Interviewer: The target is a DUF2218 domain-containing protein from Rothia, possibly just one domain of it.

Target sequence: MSDYPAPETLHHTSRAVVETSRPQRYVKQMVSHMGRKIPIEQIPGGHRLTFNRDNVFRGYADLLVDDAQDDAARLLLLAYGTDAQNLTAVERALGNHLERFGEREGLKVNFS

Starting nanobody, numbered sequentially like the target: EVQLVESGGGLVQAGGSLRLSCVASGISIEDALLAWYRQPPGNERDWVATIVHFFKVYADSVKGRFTVSRDNAKNTLYLQMNSLEPEDTATYYCWDSGHNIWGQGTLVTVSS

Predicted complex (target, then binder):
Amino acid sequence: MSDYPAPETLHHTSRAVVETSRPQRYVKQMVSHMGRKIPIEQIPGGHRLTFNRDNVFRGYADLLVDDAQDDAARLLLLAYGTDAQNLTAVERALGNHLERFGEREGLKVNFS
Amino acid sequence: EVQLVESGGGLVQAGGSLRLSCVASGISIEDALLAWYRQPPGNERDWVATIVHFFKVYADSVKGRFTVSRDNAKNTLYLQMNSLEPEDTATYYCWDSGHNIWGQGTLVTVSS
């Protein structure tokens, strides 16, 4: 499907788990905002963003929702980079946007 | 028709180990977002672990003691539970995000 390397071939990865009662709202905001500049596709559990700005492929991000419980959900952020520097760029793009959108809730995003 | 069937629960002494299995049928678990939850007696279901592709994330209460994994050839999700404590006593369920289905659960009782 994509002309870019398969996600499983990228060895620089990290993840963040964000608990929120409104994960779908934040996913929608993230997709709407970032989808103007980069490709987004649906995948099982959510969306995959391809970080290819300026004709430079840096990696992927997956925005996934675990909402098995009615009163609590988890927004899972998976970051993939072609190297450590690009991984950090993906992490910052994800974290900064989500923290801005979730400012009233005090959302904090910590990748590990 | 999609089904998830847990097994491997039982009575175990504190400090012991158990391995739970969740066999899926009617779907492929490859690339699926799958999770383990548990319901302690008299309490609500609590998130335990999530696996999606090769990413694994854990609740703080089980990190370092529990490991989630999958065997795509057997279409089976696993939860390896080590250093069990009485507080781990619960019915354990697997959950598939794509179809929003649960297994019937397998009871784990940890005695002191």

Designer: All structures and outcomes here are computed, and none is measured by experiment.

Interviewer: The first variant is I29->V/D31->T/L33->I, in the binder's CDR1. What do those residues touch, and how does it fare?

Designer: L33 rests on the target's G45, D31 grazes its P44, and I29 has no lasting contact. The variant ranks worse than the start. It has no reliable pose, so the contacts cannot say which swap is responsible.

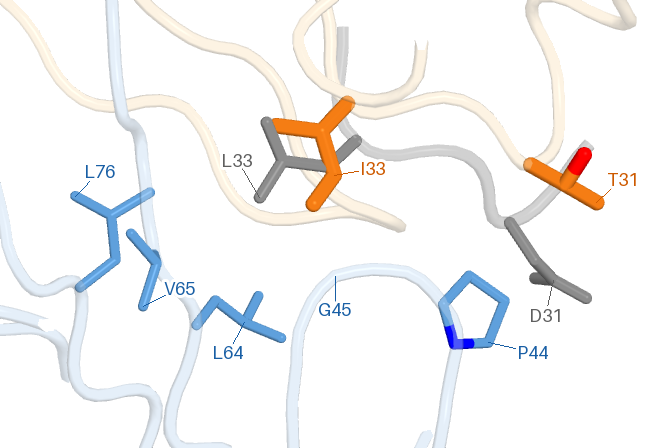
L33->I and D31->T near target P44, G45 and L64, with old side chains gray, new ones orange and target residues blue. Here and below, any dashes link polar atoms that lie close in one sampled model; only those that persist from model to model count as bonds in the text.

Interviewer: What about F54->I in CDR2, where the ring lies against the target's E8 and Y80?

Designer: Predicted affinity is essentially unchanged. Isoleucine keeps E8 and loses Y80, suggesting that the ring's contact with Y80 is dispensable. The start remains the current lead.

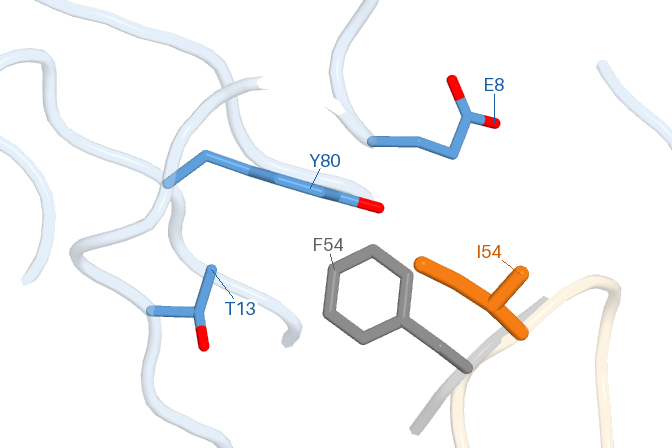
F54->I beside target E8, T13 and Y80.

Interviewer: And V52->E/F54->Y/F55->W, all in that loop?

Designer: V52 touches the target's L64, F54 its E8 and Y80, and F55 its T13, R15, L78 and Y80. This ranks far worse, and no dependable pose emerges. A charge beside leucine or crowding by the larger rings could be responsible.

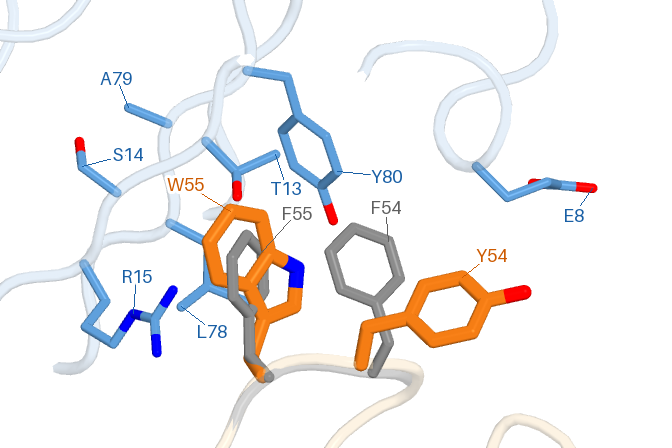
F55->W and F54->Y near target E8, R15 and Y80, with the variant laid onto the earlier design's pose.

Interviewer: Next is F55->N/W95->F/S97->A.

Designer: F55 covers that same patch. In CDR3, W95 lies against the target's D66 and A68, while S97 brushes its V65. Predicted affinity decreases sharply, and the placement is uncertain. Losing F55's broad nonpolar face is a plausible cause, though it is not isolated.

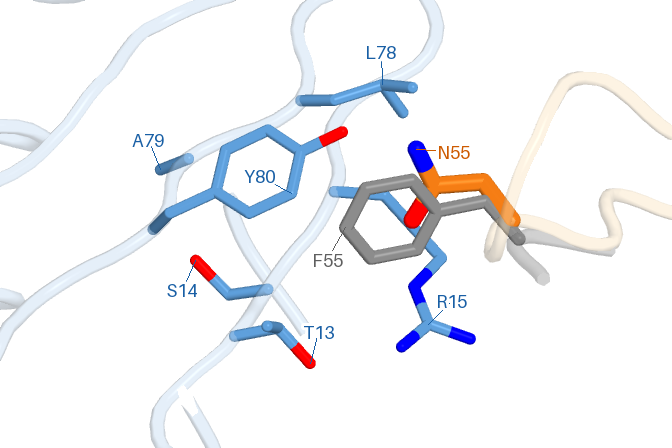
F55->N near target R15, L78 and Y80, with the variant laid onto the earlier design's pose.

Interviewer: What does V52->Y do alone, given valine's contact with the target's L64?

Designer: It is inferior by the score. There is no trustworthy pose to inspect, but tyrosine may be too bulky for a space that suits valine.

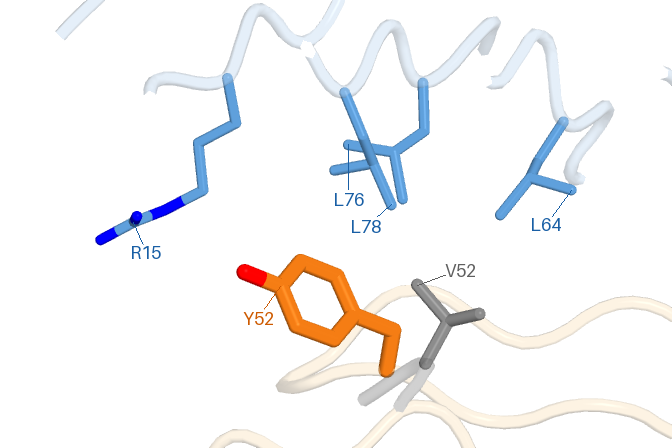
V52->Y near target L64, L76 and L78.

Interviewer: And W95->F alone, replacing the ring against the target's D66 and A68?

Designer: The ranking holds about level. Phenylalanine keeps only A68, and the binder's T50 loses its hydrogen bond to target D66 and its contact with L76. A smaller ring seems sufficient, which points toward the other swaps in F55->N/W95->F/S97->A.

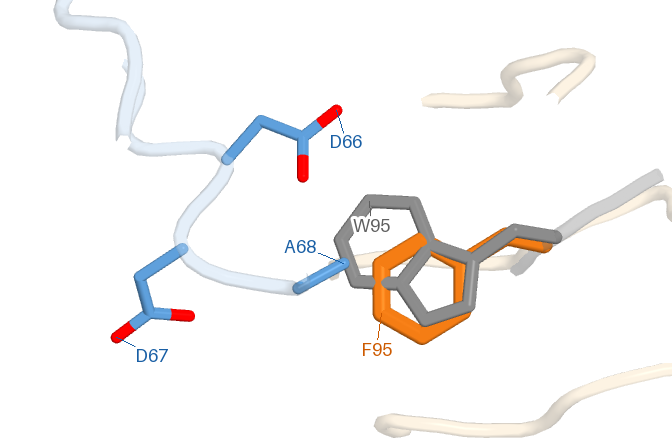
W95->F beside target D66, D67 and A68.

Interviewer: How about H53->Y/K56->L/N100->K?

Designer: H53 in CDR2 and N100 in CDR3 make no consistent contact, and K56 only skims the target's R15. Predicted affinity increases greatly, making this the current lead. Y53 meets target L78, K100 forms a salt bridge with target D67, and L56 still skims R15. The binder's W95 trades packing against D66 for a hydrogen bond, while T50 loses its hold on D66 and L76. Covering a leucine, pairing opposite charges and removing a positive charge near arginine could all help, but the credit cannot be divided.

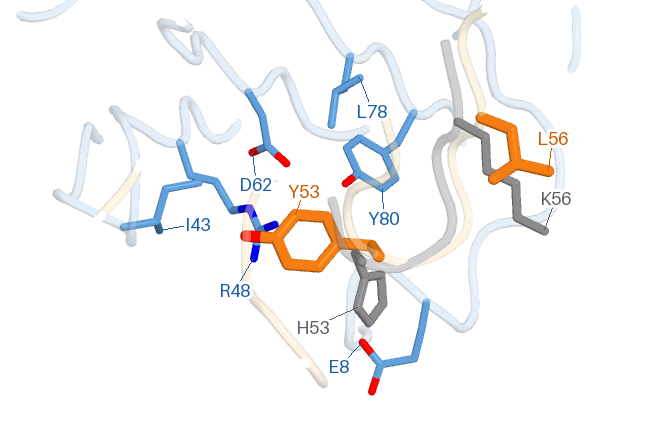
H53->Y and K56->L near target R48, L78 and Y80.

Interviewer: From that lead, what happens with L33->T/F54->L/F55->N?

Designer: L33 now lightly contacts the target's L64, V65 and L76, F54 meets its E8 and T13, and F55 holds its usual patch. The variant is far inferior by the score. T33 hydrogen-bonds to target P44's backbone, and L54 moves to target H11. N55 still touches L78 and Y80 and hydrogen-bonds to R15 and the backbones of S14 and A79. However, the binder's Y53 loses L78, and W95 loses its bond to D66. New polar bonds apparently fail to repay these losses and the missing rings.

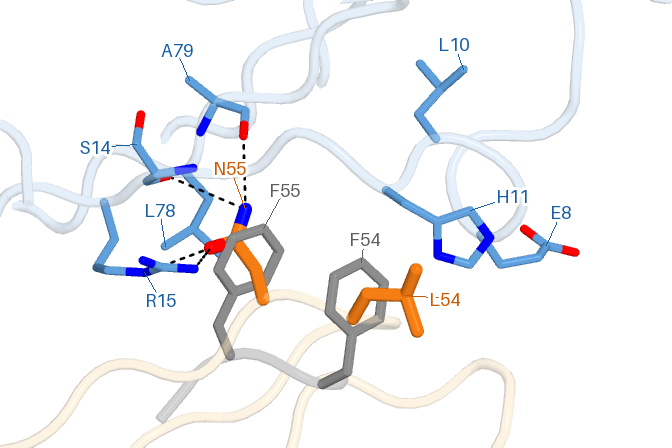
F55->N and F54->L near target H11, S14, R15 and A79.

Interviewer: Take Y53->I/F54->S/F55->L, replacing the rings that touch the target's L78, E8 and the patch around Y80.

Designer: This is expected to reduce affinity greatly. I53 hardly reaches target L78 and Y80, S54 hydrogen-bonds to R15, and L55 shifts to R15 and V17. Together, the smaller side chains probably leave too much of the target's sheet uncovered.

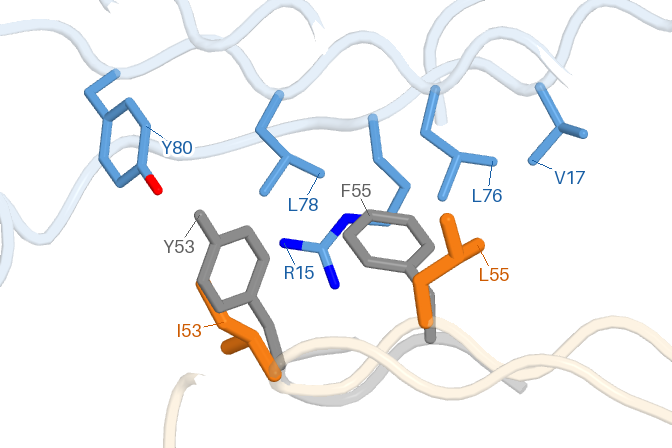
F55->L and Y53->I near target R15, V17 and L78, with the old binder laid onto the new pose.

Interviewer: What about S97->Y? In the current lead, serine hydrogen-bonds to the backbone of the target's V65.

Designer: It ranks far worse. Tyrosine lies against target D66 and hydrogen-bonds to it, but the V65 bond disappears. The binder's Y37, Y53 and V57 also lose packing against D66, L78 and V17, respectively. Despite some gains elsewhere, the large ring seems to unsettle the interface.

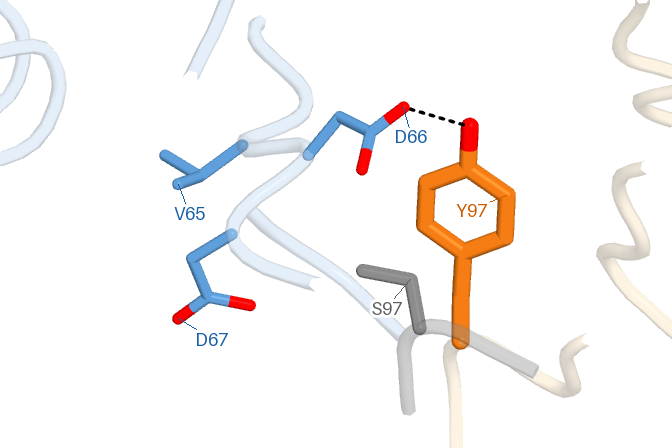
S97->Y beside target V65, D66 and D67.

Interviewer: And the combination V52->Q/F54->V/S97->Y?

Designer: The old residues contact the target's L64, its E8 and T13, and its V65 backbone, respectively. Predicted affinity falls steeply. Q52 moves to target L78, V54 loses regular contact, and Y97 lies against V65 and D66, bonding to the latter. Binder Y37 and Y53 lose the same packing as before. S97->Y could account for the drop, leaving the other swaps hard to judge.

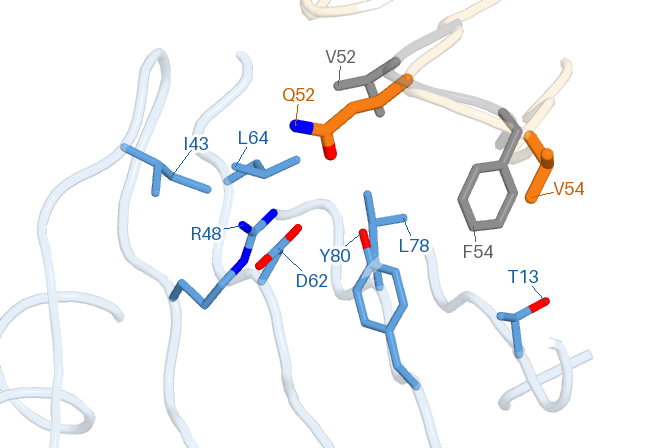
V52->Q and F54->V near target T13, L64 and L78.

Interviewer: Does L33->V matter, when leucine only grazes the target's L64, V65 and L76?

Designer: Predicted affinity decreases. Valine makes faint contact with target P44 and L64, although the binder's Y37 gains a hydrogen bond to target R74. Leucine's reach may be useful, but such light contacts explain little.

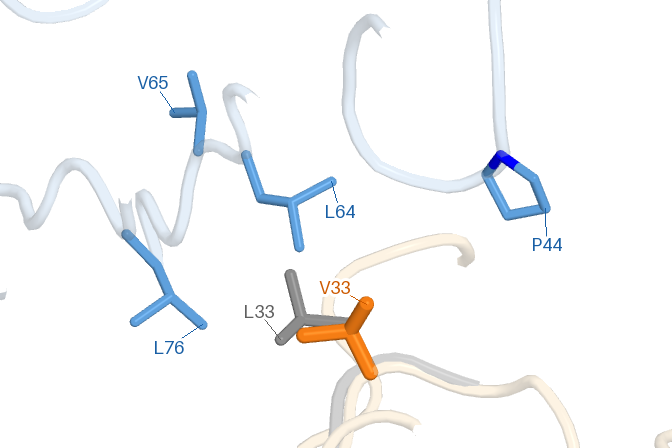
L33->V near target P44, L64, V65 and L76.

Interviewer: Next comes V57->F in CDR2, where valine touches the target's R15 and V17.

Designer: This is superior by the score and becomes the current lead. Phenylalanine keeps both contacts and adds target L76 and L78. The binder's L33 settles against L64 and L76, and V52 reaches L78, though Y37 loses packing against D66. The ring probably fills spare room over a hydrophobic stretch of sheet.

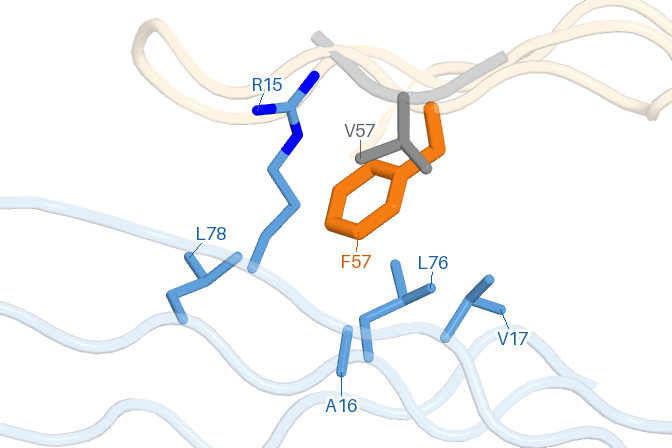
V57->F beside target R15, V17, L76 and L78.

Interviewer: What follows from T50->D? That CDR2 threonine now just brushes the target's D66 and L76.

Designer: The ranking is much the same, so the lead stays. Aspartate presses against both and forms a salt bridge with target R74. It also brings its negative charge close to D66, so attraction and repulsion may cancel.

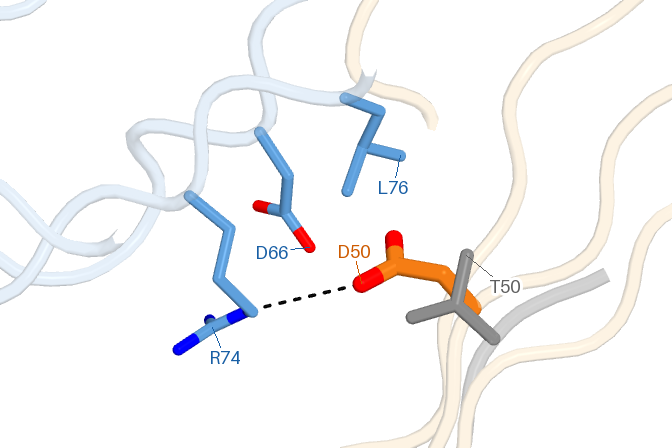
T50->D near target D66, R74 and L76.

Interviewer: How does F55->Y fare, with the ring currently against the target's T13, S14, R15, L78 and Y80?

Designer: It ranks worse. Tyrosine retains all those contacts and adds a hydrogen bond to target A79's backbone, so the contacts do not explain the decline. Perhaps stripping water from the hydroxyl costs more than that bond returns.

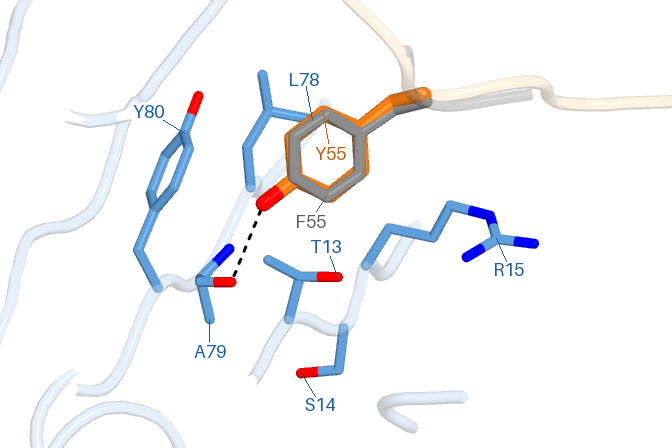
F55->Y among target T13, R15, L78, A79 and Y80.

Interviewer: And Y53->W/W95->L/K100->I?

Designer: Y53 touches the target's L78, W95 bonds to its D66 and rests on A68, and K100 pairs with its D67. The swaps are expected to reduce affinity substantially, and the model finds no convincing pose. Leucine and isoleucine cannot supply those polar interactions, and tryptophan may crowd position 53, but the causes are inseparable.

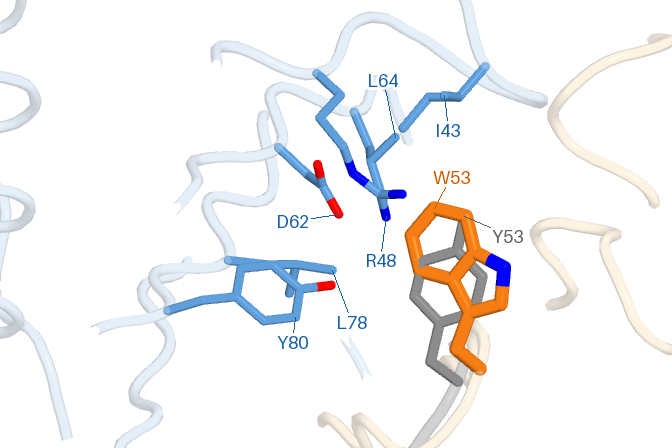
Y53->W near target R48, L64, L78 and Y80.

Interviewer: What about G98->V, at a CDR3 glycine with no stable target contact?

Designer: It is expected to enhance affinity and becomes the current lead. Valine rests against the target's P44, and the binder's F57 gains target A16. The new nonpolar contact plausibly outweighs two drawbacks: binder S97 loses its bond to V65, and binder E44 approaches the like-charged target D71.

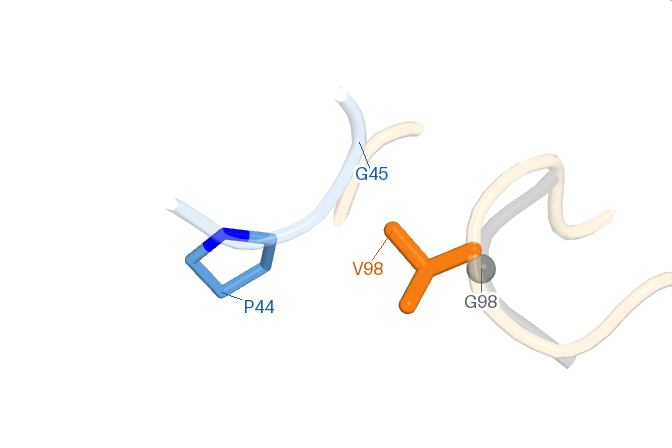
G98->V beside target P44 and G45.

Interviewer: Consider S28->T in CDR1, where serine has no persistent contact either.

Designer: Predicted affinity hardly moves, and the lead is retained. Threonine also stays clear of the target, so its extra methyl presumably has nothing to cover.

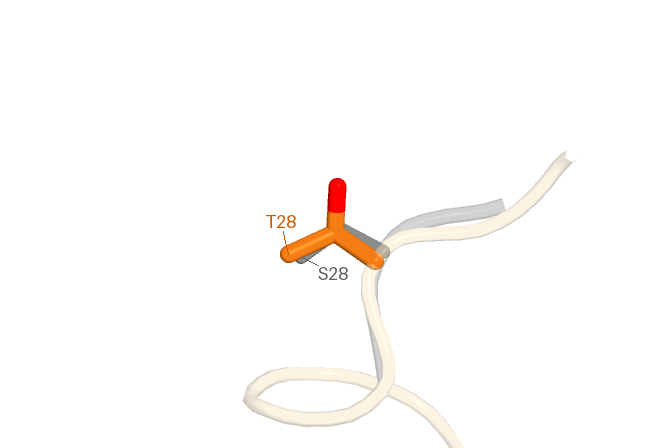
S28->T, with no target residue close enough to be drawn.

Interviewer: What happens with Y53->I/F57->T/W95->L?

Designer: Y53 meets the target's L78, F57 spans its R15, A16, V17, L76 and L78, and W95 engages its D66 and A68. The variant is far inferior by the score. I53 only skims target R48, D62 and Y80, T57 keeps just R15 and V17, and L95 keeps only A68. The binder's L56 also loses a backbone hydrogen bond to R15. Removing these rings together probably uncovers the target's leucines and loosens the contact at D66.

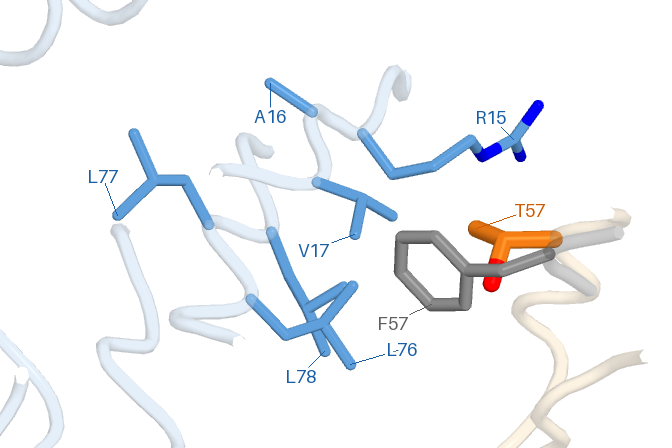
F57->T near target R15, V17, L76 and L78.

Interviewer: Which design is best overall?

Designer: The one carrying H53->Y/K56->L/V57->F/G98->V/N100->K. It ranks far better than the start, and its interface is confidently predicted.

Its sequence: EVQLVESGGGLVQAGGSLRLSCVASGISIEDALLAWYRQPPGNERDWVATIVYFFLFYADSVKGRFTVSRDNAKNTLYLQMNSLEPEDTATYYCWDSVHKIWGQGTLVTVSS

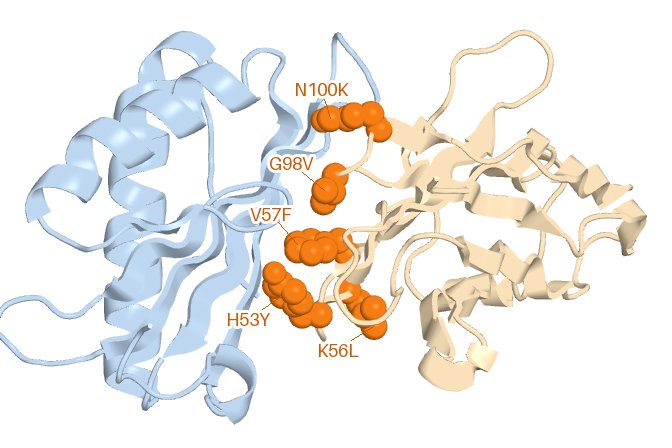
The whole final complex, with the target pale blue, the binder pale orange and side chains that differ from the start as orange spheres.

Interviewer: What does this target want from a binder?

Designer: The predictions favor nonpolar coverage of the target's sheet around R15, V17, L64, L76, L78 and Y80. The binder supplies it with phenylalanines at 55 and 57, a compact V52 and Y53, while L56's backbone bonds to R15. At the target's D66 to Q69 stretch, they favor hydrogen-bond donors and aromatic packing from binder Y37, W95 and W102, with a backbone bond from R45 and a positive K100 facing D67. A small hydrophobic residue at binder position 98 suits target P44.

Binder positions 28, 50, 54 and 95 each tolerate the single swap tried, though Y53, L56 and K100 are supported only as a group. The predictions argue against tyrosine at 52, 55 or 97, shortening L33, and removing several interface rings at once. Extra hydrogen bonds alone are no reason to expect higher affinity, especially when they displace existing packing.